Mutating a minibinder against the Lon protease domain

A serine on a loop, the catalytic nucleophile of Lon protease, marks this site on the proteolytic domain of the Clostridium acetobutylicum enzyme. All structures and binding effects described here were inferred by computation, not observed.

Target sequence: EDKIGVVTGMAWTAYGGDTLPVEAVIMPGNGKLQLTGQLGDVMKESAQAGYSYVRANSVKYGIDKEFYKNKDIHVHVPEGAVPKDGPSAGVTMITAMVSALSDKKVKHNVAMTGEITLTGRVLAIGGLKEKTLAAYRAGVDTIIIPKQNEKDINKVPKAIRGKIKFILAEEVDTVLENALIG

Starting binder sequence: GEGERRRFARWLQRESIEVLGEIDALLDSDDDDAETRARLRRAYRRHDRLMAILYEEFPDDLTLRL

The two are predicted to dock like this:
């Protein structure tokens, strides 16, 4: 079901891929970003970069340019007991924050992966094969991936490659346009 | 004991990787007959069971890479 502030992310381990929700909620505050879910240092830094990007580009996304003066954001990634790390949820966290701040729902059938830069570029990731299989098994039919990973699509088993729509993104704007409703 | 617990974790890890290899092979074949689908379903169920134990009993042996 399409929800505000909940985005399907993709992860992988040596033992297989998985999908996991990235949740963002807004509360009264003064511009703090709180992060929970056993996130490692790289992922925490990625979240901070995403927050800065959203803050710098708020008006473009229909968000009050001064939201930080009276709102905090909490990003949580279940399952809370399992350690999580890496830069490739950058687009996922940005999408969750923009969804929550702009009151736009996220398409439930879309998963995503991508590292972000402060200027809104989307960088290549690892584990596309494992991530795609996990998304497919979770009932996702569309995944947004970095343009630079187009070459890795042929590593995805043929049986599932044709059942997943791959949206190639070079910029955060492409991710948001394809993931948000409204 | 601790030694038995670590051997169990390593066994789960190896079995998970082996089942993934089986899943990959089944998905890479062009066969889509009933036998292939049944084998795939069994492999998925086995992998799910192995991962459930890893998540529950050995979460520190997992780091989800995003």
């Amino acid at each position: 079901e399409d929800k505000i502030g909940v985005v399907t992310g993709m992860a992988w381990t040596a033992y297989g891929g998985d999908t996991l929700p990235v949740e963002a909620v807004i509360m009264p505050g003064n511009g703090k970003l709180q992060l929970t879910g056993q996130l490692g240092d790289v992922m925490k830094e990625s979240a901070q970069a995403g927050y800065s990007y959203v803050r710098a580009n708020s008006v473009k996304y229909g968000i009050d340019k001064e939201f930080y003066k009276n709102k905090d954001i909490h990003v949580h990634v279940p399952e809370g007991a399992v350690p999580k790390d890496g830069p490739s949820a950058g687009v996922t966290m940005i999408t969750a924050m923009v969804s929550a701040l702009s009151d736009k729902k996220v398409k439930h059938n879309v998963a995503m992966t991508g590292e972000i830069t402060l200027t809104g570029r989307v960088l290549a990731i690892g584990g596309l094969k494992e991530k795609t299989l996990a998304a497919y098994r979770a009932g996702v039919d569309t995944i947004i991936i970095p343009k630079q990973n187009e070459k890795d699509i042929n590593k995805v088993p043929k049986a599932i490659r044709g059942k997943i729509k791959f949206i190639l993104a070079e910029e955060v704007d492409t991710v948001l346009e394809n993931a948000l409703i409204g | 004991g601790e030694g038995e617990r670590r051997r169990f974790a390593r066994w789960l890890q190896r079995e998970s990787i082996e089942v993934l290899g089986e899943i990959d092979a089944l998905l890479d074949s062009d066969d889509d007959d009933a036998e292939t689908r049944a084998r795939l379903r069994r492999a998925y169920r086995r992998h799910d069971r192995l991962m459930a134990i890893l998540y529950e009993e050995f979460p520190d042996d997992l780091t989800l890479r995003l």

The starting minibinder, the first lead, laid two helices against target Tyr15 and the region around Lys129, Leu133 and Arg137. Its C-terminal tail ran beside target Trp12 and reached the loop bearing the catalytic Ser88.

The first design changed binder glutamine 13 to tyrosine, and the calculation strongly disfavored it. Gln13, in the first helix, had rested against target Tyr15. The mutant could not be placed reliably on the target, so its contacts offered no explanation.

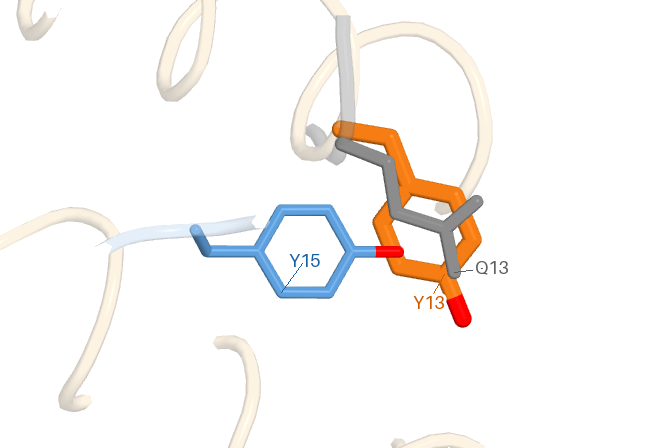
Glutamine 13 to tyrosine near target Tyr15, with the old side chain gray, the new one orange and target residues blue. Each close-up shows one of several predicted models, with close polar atoms joined by dashes; a bond that most other predictions lack is treated as absent in the text.

Leucine 27 to phenylalanine was favored by the calculation and became the current lead. Further along the first helix, Leu27 had touched target Leu133 and Pro157. The ring kept both and reached Ala159 and Ile160, probably covering more of this nonpolar patch.

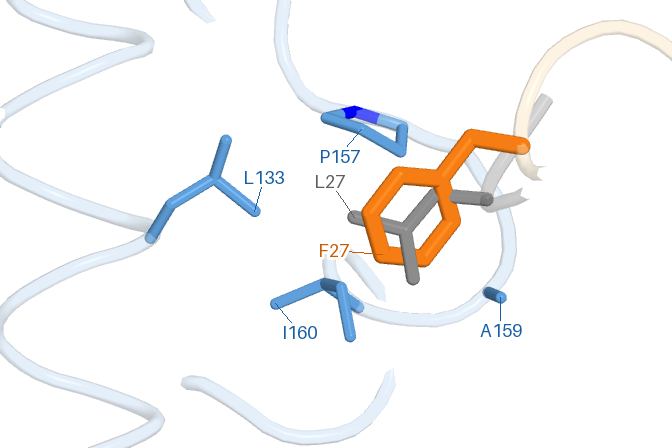
Leucine 27 to phenylalanine, with target Leu133, Pro157, Ala159 and Ile160.

Leucine 20 to serine, together with arginine 65 to tyrosine, was heavily disfavored. In the first helix, the small, polar Ser20 scarcely reached target Tyr15, which leucine had touched. In the tail, Tyr65 kept the backbone hydrogen bond to target Trp12 but shifted its side-chain contact from that ring to Asp85. Either loss of ring cover could have mattered.

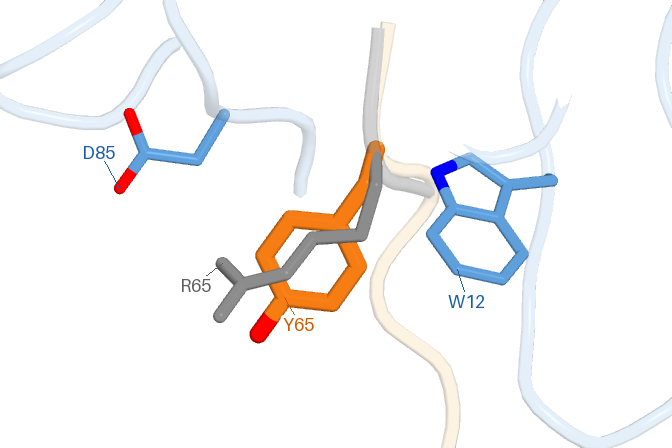
Arginine 65 to tyrosine, with target Trp12 and Asp85.

Next came aspartate 24 to phenylalanine and leucine 66 to alanine, a pair the calculation favored and the new lead. In the first helix, Phe24 traded a salt bridge to target Lys129 for contact with Lys129, Leu133 and Pro157, a plausible fit because much of a lysine side chain is hydrocarbon. The terminal Ala66 gave up leucine's contacts with target Ala11, Leu20, Met43, Lys84 and Ala89, but kept backbone bonds to Asp85 and Ser88 and added one to Gly86. The two effects could not be separated.

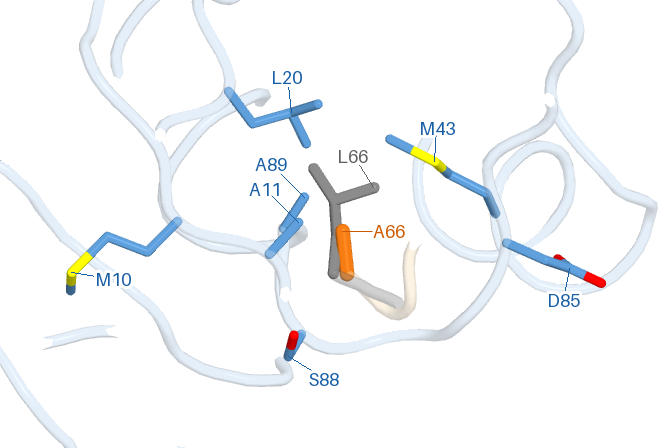
Leucine 66 to alanine, with target Ala11, Leu20, Met43, Asp85 and Ser88.

The calculation disfavored aspartate 48 to asparagine. Asp48, in the second helix, had formed a salt bridge with target Arg137, whereas the similarly sized but neutral Asn48 made only a hydrogen bond. This suggested that the charge itself was useful.

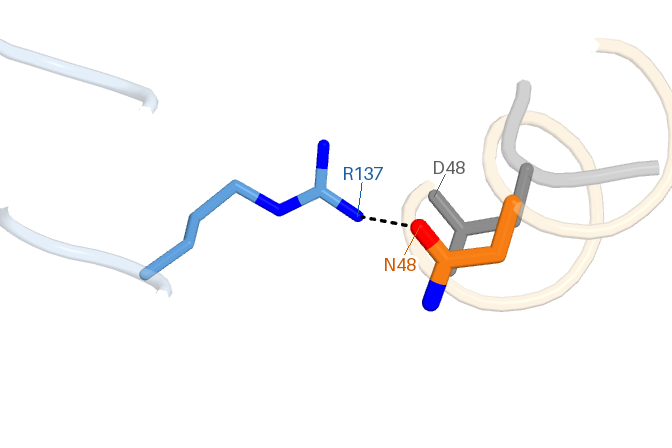
Aspartate 48 to asparagine, with target Arg137.

A design combining tyrosine 55 to lysine with arginine 65 to aspartate was favored and took over as the current lead. In the second helix, Lys55 replaced a hydrogen bond to target Asp18 with a salt bridge and stayed against Val82. Asp65 kept its backbone bond and contact with target Trp12 while adding another hydrogen bond to it. Either new polar interaction may have helped.

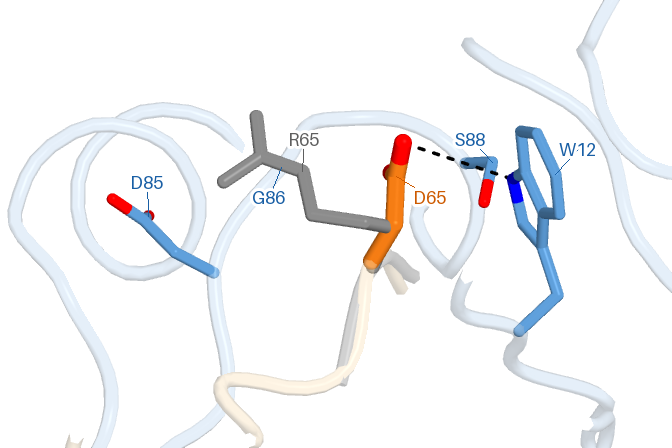
Arginine 65 to aspartate, with target Trp12, Asp85, Gly86 and Ser88.

Glutamine 13 to lysine plus aspartate 65 to lysine left the calculation essentially indifferent, and the lead stayed. The lysines still lay against target Tyr15 and Trp12, respectively, but each lost a hydrogen bond to its partner. The backbone bond at binder position 65 survived. Unless the effects canceled, the lost bonds contributed little.

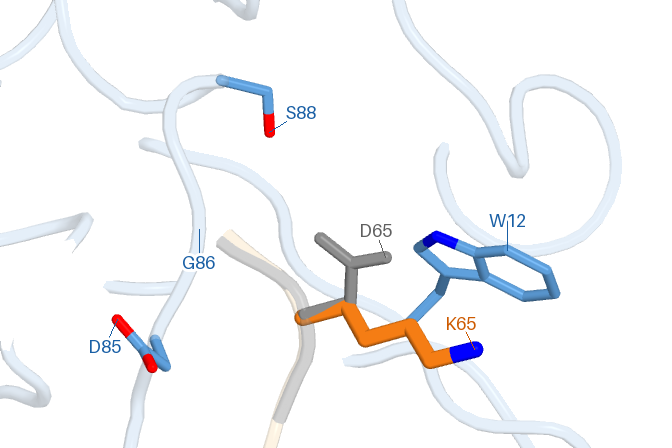
Aspartate 65 to lysine, with target Trp12, Asp85, Gly86 and Ser88.

Proline 59 to tryptophan with alanine 66 to histidine was strongly disfavored. In the loop after the second helix, Trp59 met target Pro83, which proline had only grazed. His66, however, lost the contact with target Met43 and the backbone bonds to Asp85 and Ser88, while binder Thr63 and Leu64 also shed contacts. The tail seemed to have been unseated, though either mutation could have been responsible.

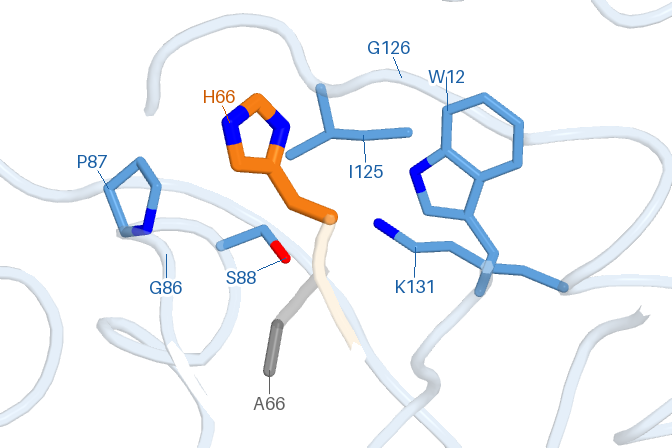
Alanine 66 to histidine, with the old binder laid onto the new pose, among target Trp12, Gly86, Pro87, Ser88 and Lys131.

For phenylalanine 24 to tyrosine and leucine 62 to lysine, the calculation was sharply unfavorable. Tyr24 touched the same target residues as phenylalanine. Leu62, at the base of the tail, had leaned on target Thr13 and Tyr15, but Lys62 only brushed Thr13 and Pro83. Lost nonpolar contact there was the more visible explanation, although a cost from the new hydroxyl remained possible.

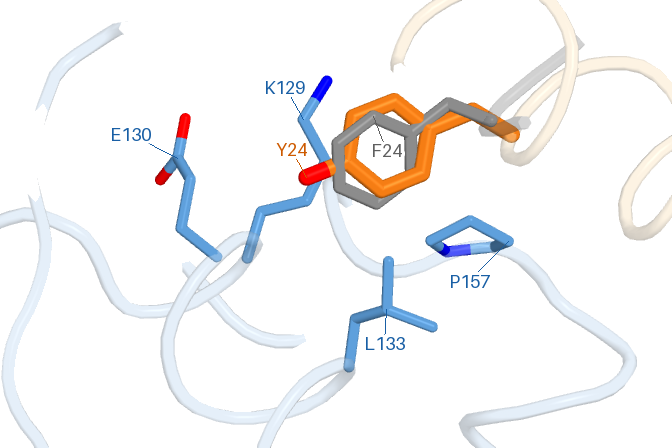
Phenylalanine 24 to tyrosine, with target Lys129, Glu130, Leu133 and Pro157.

Isoleucine 17 to leucine, paired with alanine 66 to tryptophan, was disfavored. Trp66 kept the terminal backbone bonds and filled a pocket that included target Ala11, Leu20, Val22, Met43 and Val77. Meanwhile Leu17, in the first helix, largely withdrew from target Tyr15, and binder Gln13 and Ser16 lost interactions with that residue. Filling the pocket may have failed to offset those losses, or may itself have caused strain.

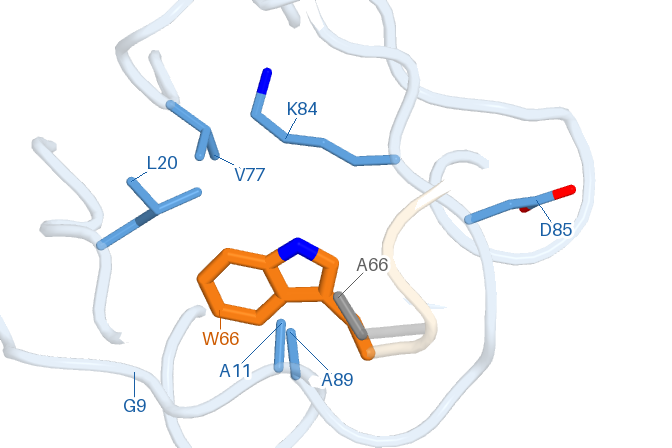
Alanine 66 to tryptophan, with target Ala11, Leu20, Val77, Lys84 and Ala89.

The calculation weighed heavily against histidine 47 to phenylalanine combined with leucine 64 to lysine. His47, in the second helix, had hydrogen-bonded to the backbone of target Tyr15, which a phenyl ring cannot do. In the tail, Lys64 retained leucine's contacts and bonded to target Asp18 and the Thr19 backbone, but binder Lys55 lost its own salt bridge to Asp18. The new charge thus appeared to displace an existing pairing.

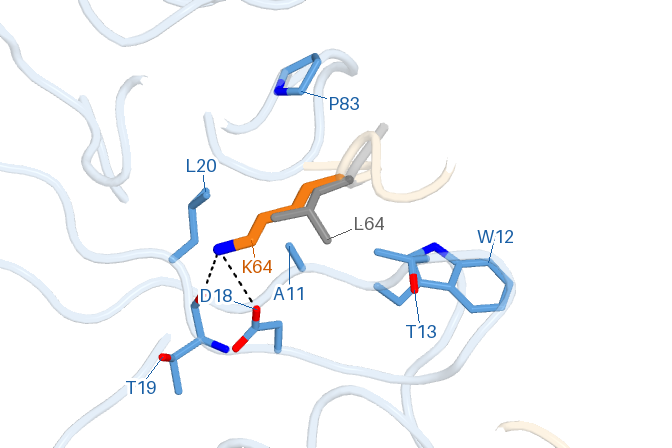
Leucine 64 to lysine, with target Ala11, Thr13, Asp18, Thr19 and Pro83.

Glutamine 13 to lysine, phenylalanine 27 to leucine and leucine 62 to isoleucine were jointly favored, and this design became the current lead. Lys13 stayed on target Tyr15 without glutamine's hydrogen bond. Ile62 also kept Tyr15, exchanging target Thr13 for Val82. Leu27 left target Leu133, Tyr136 and Ile160 but stayed on Pro157 and gained contact and a backbone bond with Ala159, while binder Asp28 bonded to the Lys158 backbone. With Phe24 now covering the same patch, the smaller residue may have let the helix settle against this loop, though no mutation was isolated.

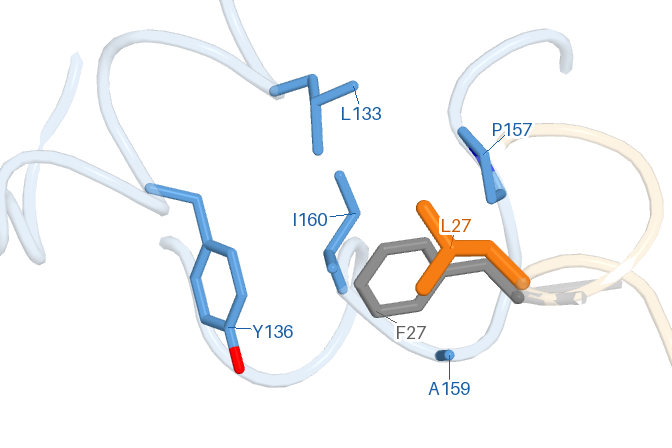
Phenylalanine 27 to leucine, with target Leu133, Tyr136, Pro157, Ala159 and Ile160.

Isoleucine 23 to methionine, leucine 27 to phenylalanine and aspartate 48 to glutamate made a design that the calculation disfavored. Met23 reached from the first helix to target Leu133 and Arg137, where isoleucine had only skimmed Leu133. Phe27 regained its broader contacts but lost the backbone bond to target Ala159. Glu48 lost the Arg137 salt bridge despite keeping its charge, hinting that length mattered too, or that Met23 interfered.

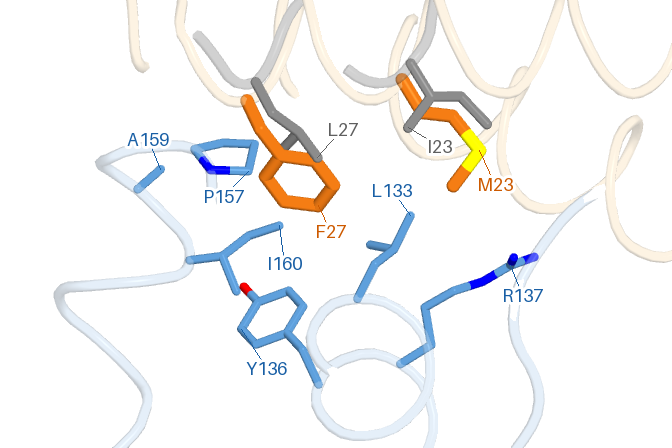
Leucine 27 to phenylalanine and isoleucine 23 to methionine, with target Leu133, Tyr136, Arg137, Pro157 and Ala159.

Lysine 13 to valine, phenylalanine 24 to glutamine and histidine 47 to isoleucine were strongly disfavored as a group. Val13 still touched target Tyr15. Gln24 replaced the ring's broad contact with a hydrogen bond to target Lys129, and binder Leu27 slipped off Ala159. Ile47 met target Arg137 but could not keep the bond to the Tyr15 backbone. Both the nonpolar patch and that polar anchor were probably weakened.

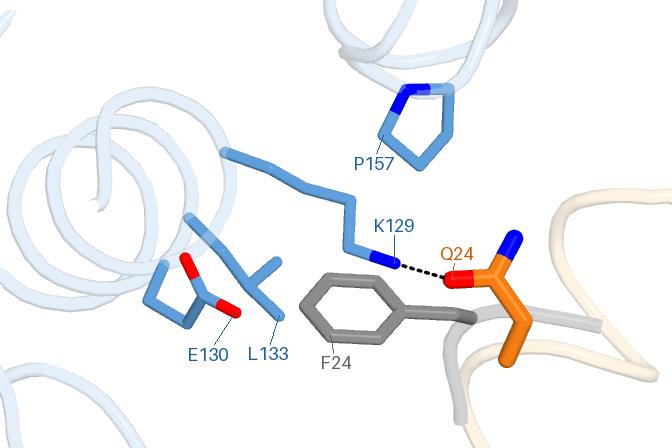
Phenylalanine 24 to glutamine, with target Lys129, Glu130, Leu133 and Pro157.

Methionine 51 to tyrosine, isoleucine 62 to arginine and leucine 64 to tyrosine were also disfavored by a wide margin. All three kept their predecessors' contacts. Tyr51, in the second helix, stayed on target Tyr15 and bonded to the Gly16 backbone. Arg62 added target Thr13, and Tyr64 added Trp12, Thr13 and a hydrogen bond to Asp18. These gains did not explain the result, although crowding or burial of polar groups was conceivable.

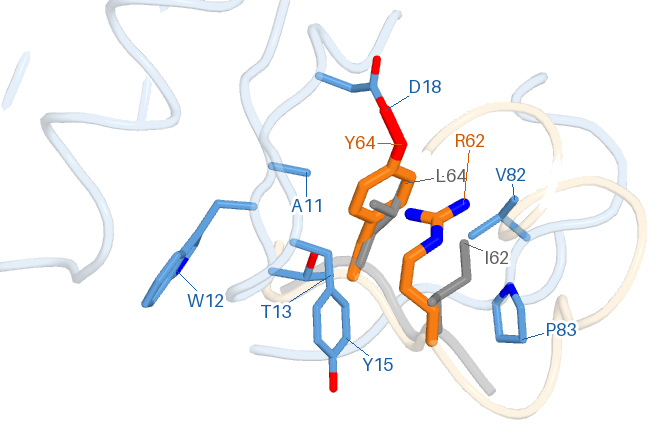
Leucine 64 to tyrosine and isoleucine 62 to arginine, with target Trp12, Thr13, Tyr15, Asp18 and Val82.

The best design overall was therefore the lead carrying Lys13, Phe24, Lys55, Ile62, Asp65 and Ala66, with position 27 back at its original leucine. The calculation favored it strongly over the start and modelled its interface with confidence.

Final binder sequence: GEGERRRFARWLKRESIEVLGEIFALLDSDDDDAETRARLRRAYRRHDRLMAILKEEFPDDITLDA

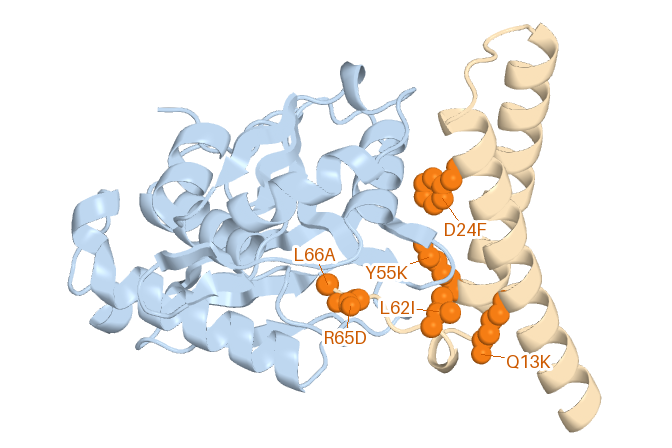
The final complex, with the target pale blue, the binder pale orange and side chains that differ from the start as orange spheres.

The predictions favored a binder that surrounded target Tyr15 with nonpolar side chains (Ile17, Met51, Ile62) and hydrogen-bonded to its backbone through His47. On the target's Leu133 and Pro157 patch, they favored phenylalanine at binder position 24, with leucine at 27 in the final combination, although phenylalanine had helped there earlier. The preferred charges were a short acid at 48 for target Arg137 and lysine at 55 for target Asp18. The preferred tail formed backbone bonds to target Trp12, Pro83, Asp85 and Ser88, with leucine at 64, aspartate or lysine at 65, and a small terminal residue.

The clearest mutations to avoid, each disfavored alone, were tyrosine at binder position 13 and neutralizing position 48 with asparagine. Combined mutations argued more tentatively against serine at 20, nonpolar residues at 47, basic residues at 62, lysine or tyrosine at 64, and histidine or tryptophan at 66. Extra contacts alone did not ensure better predicted binding.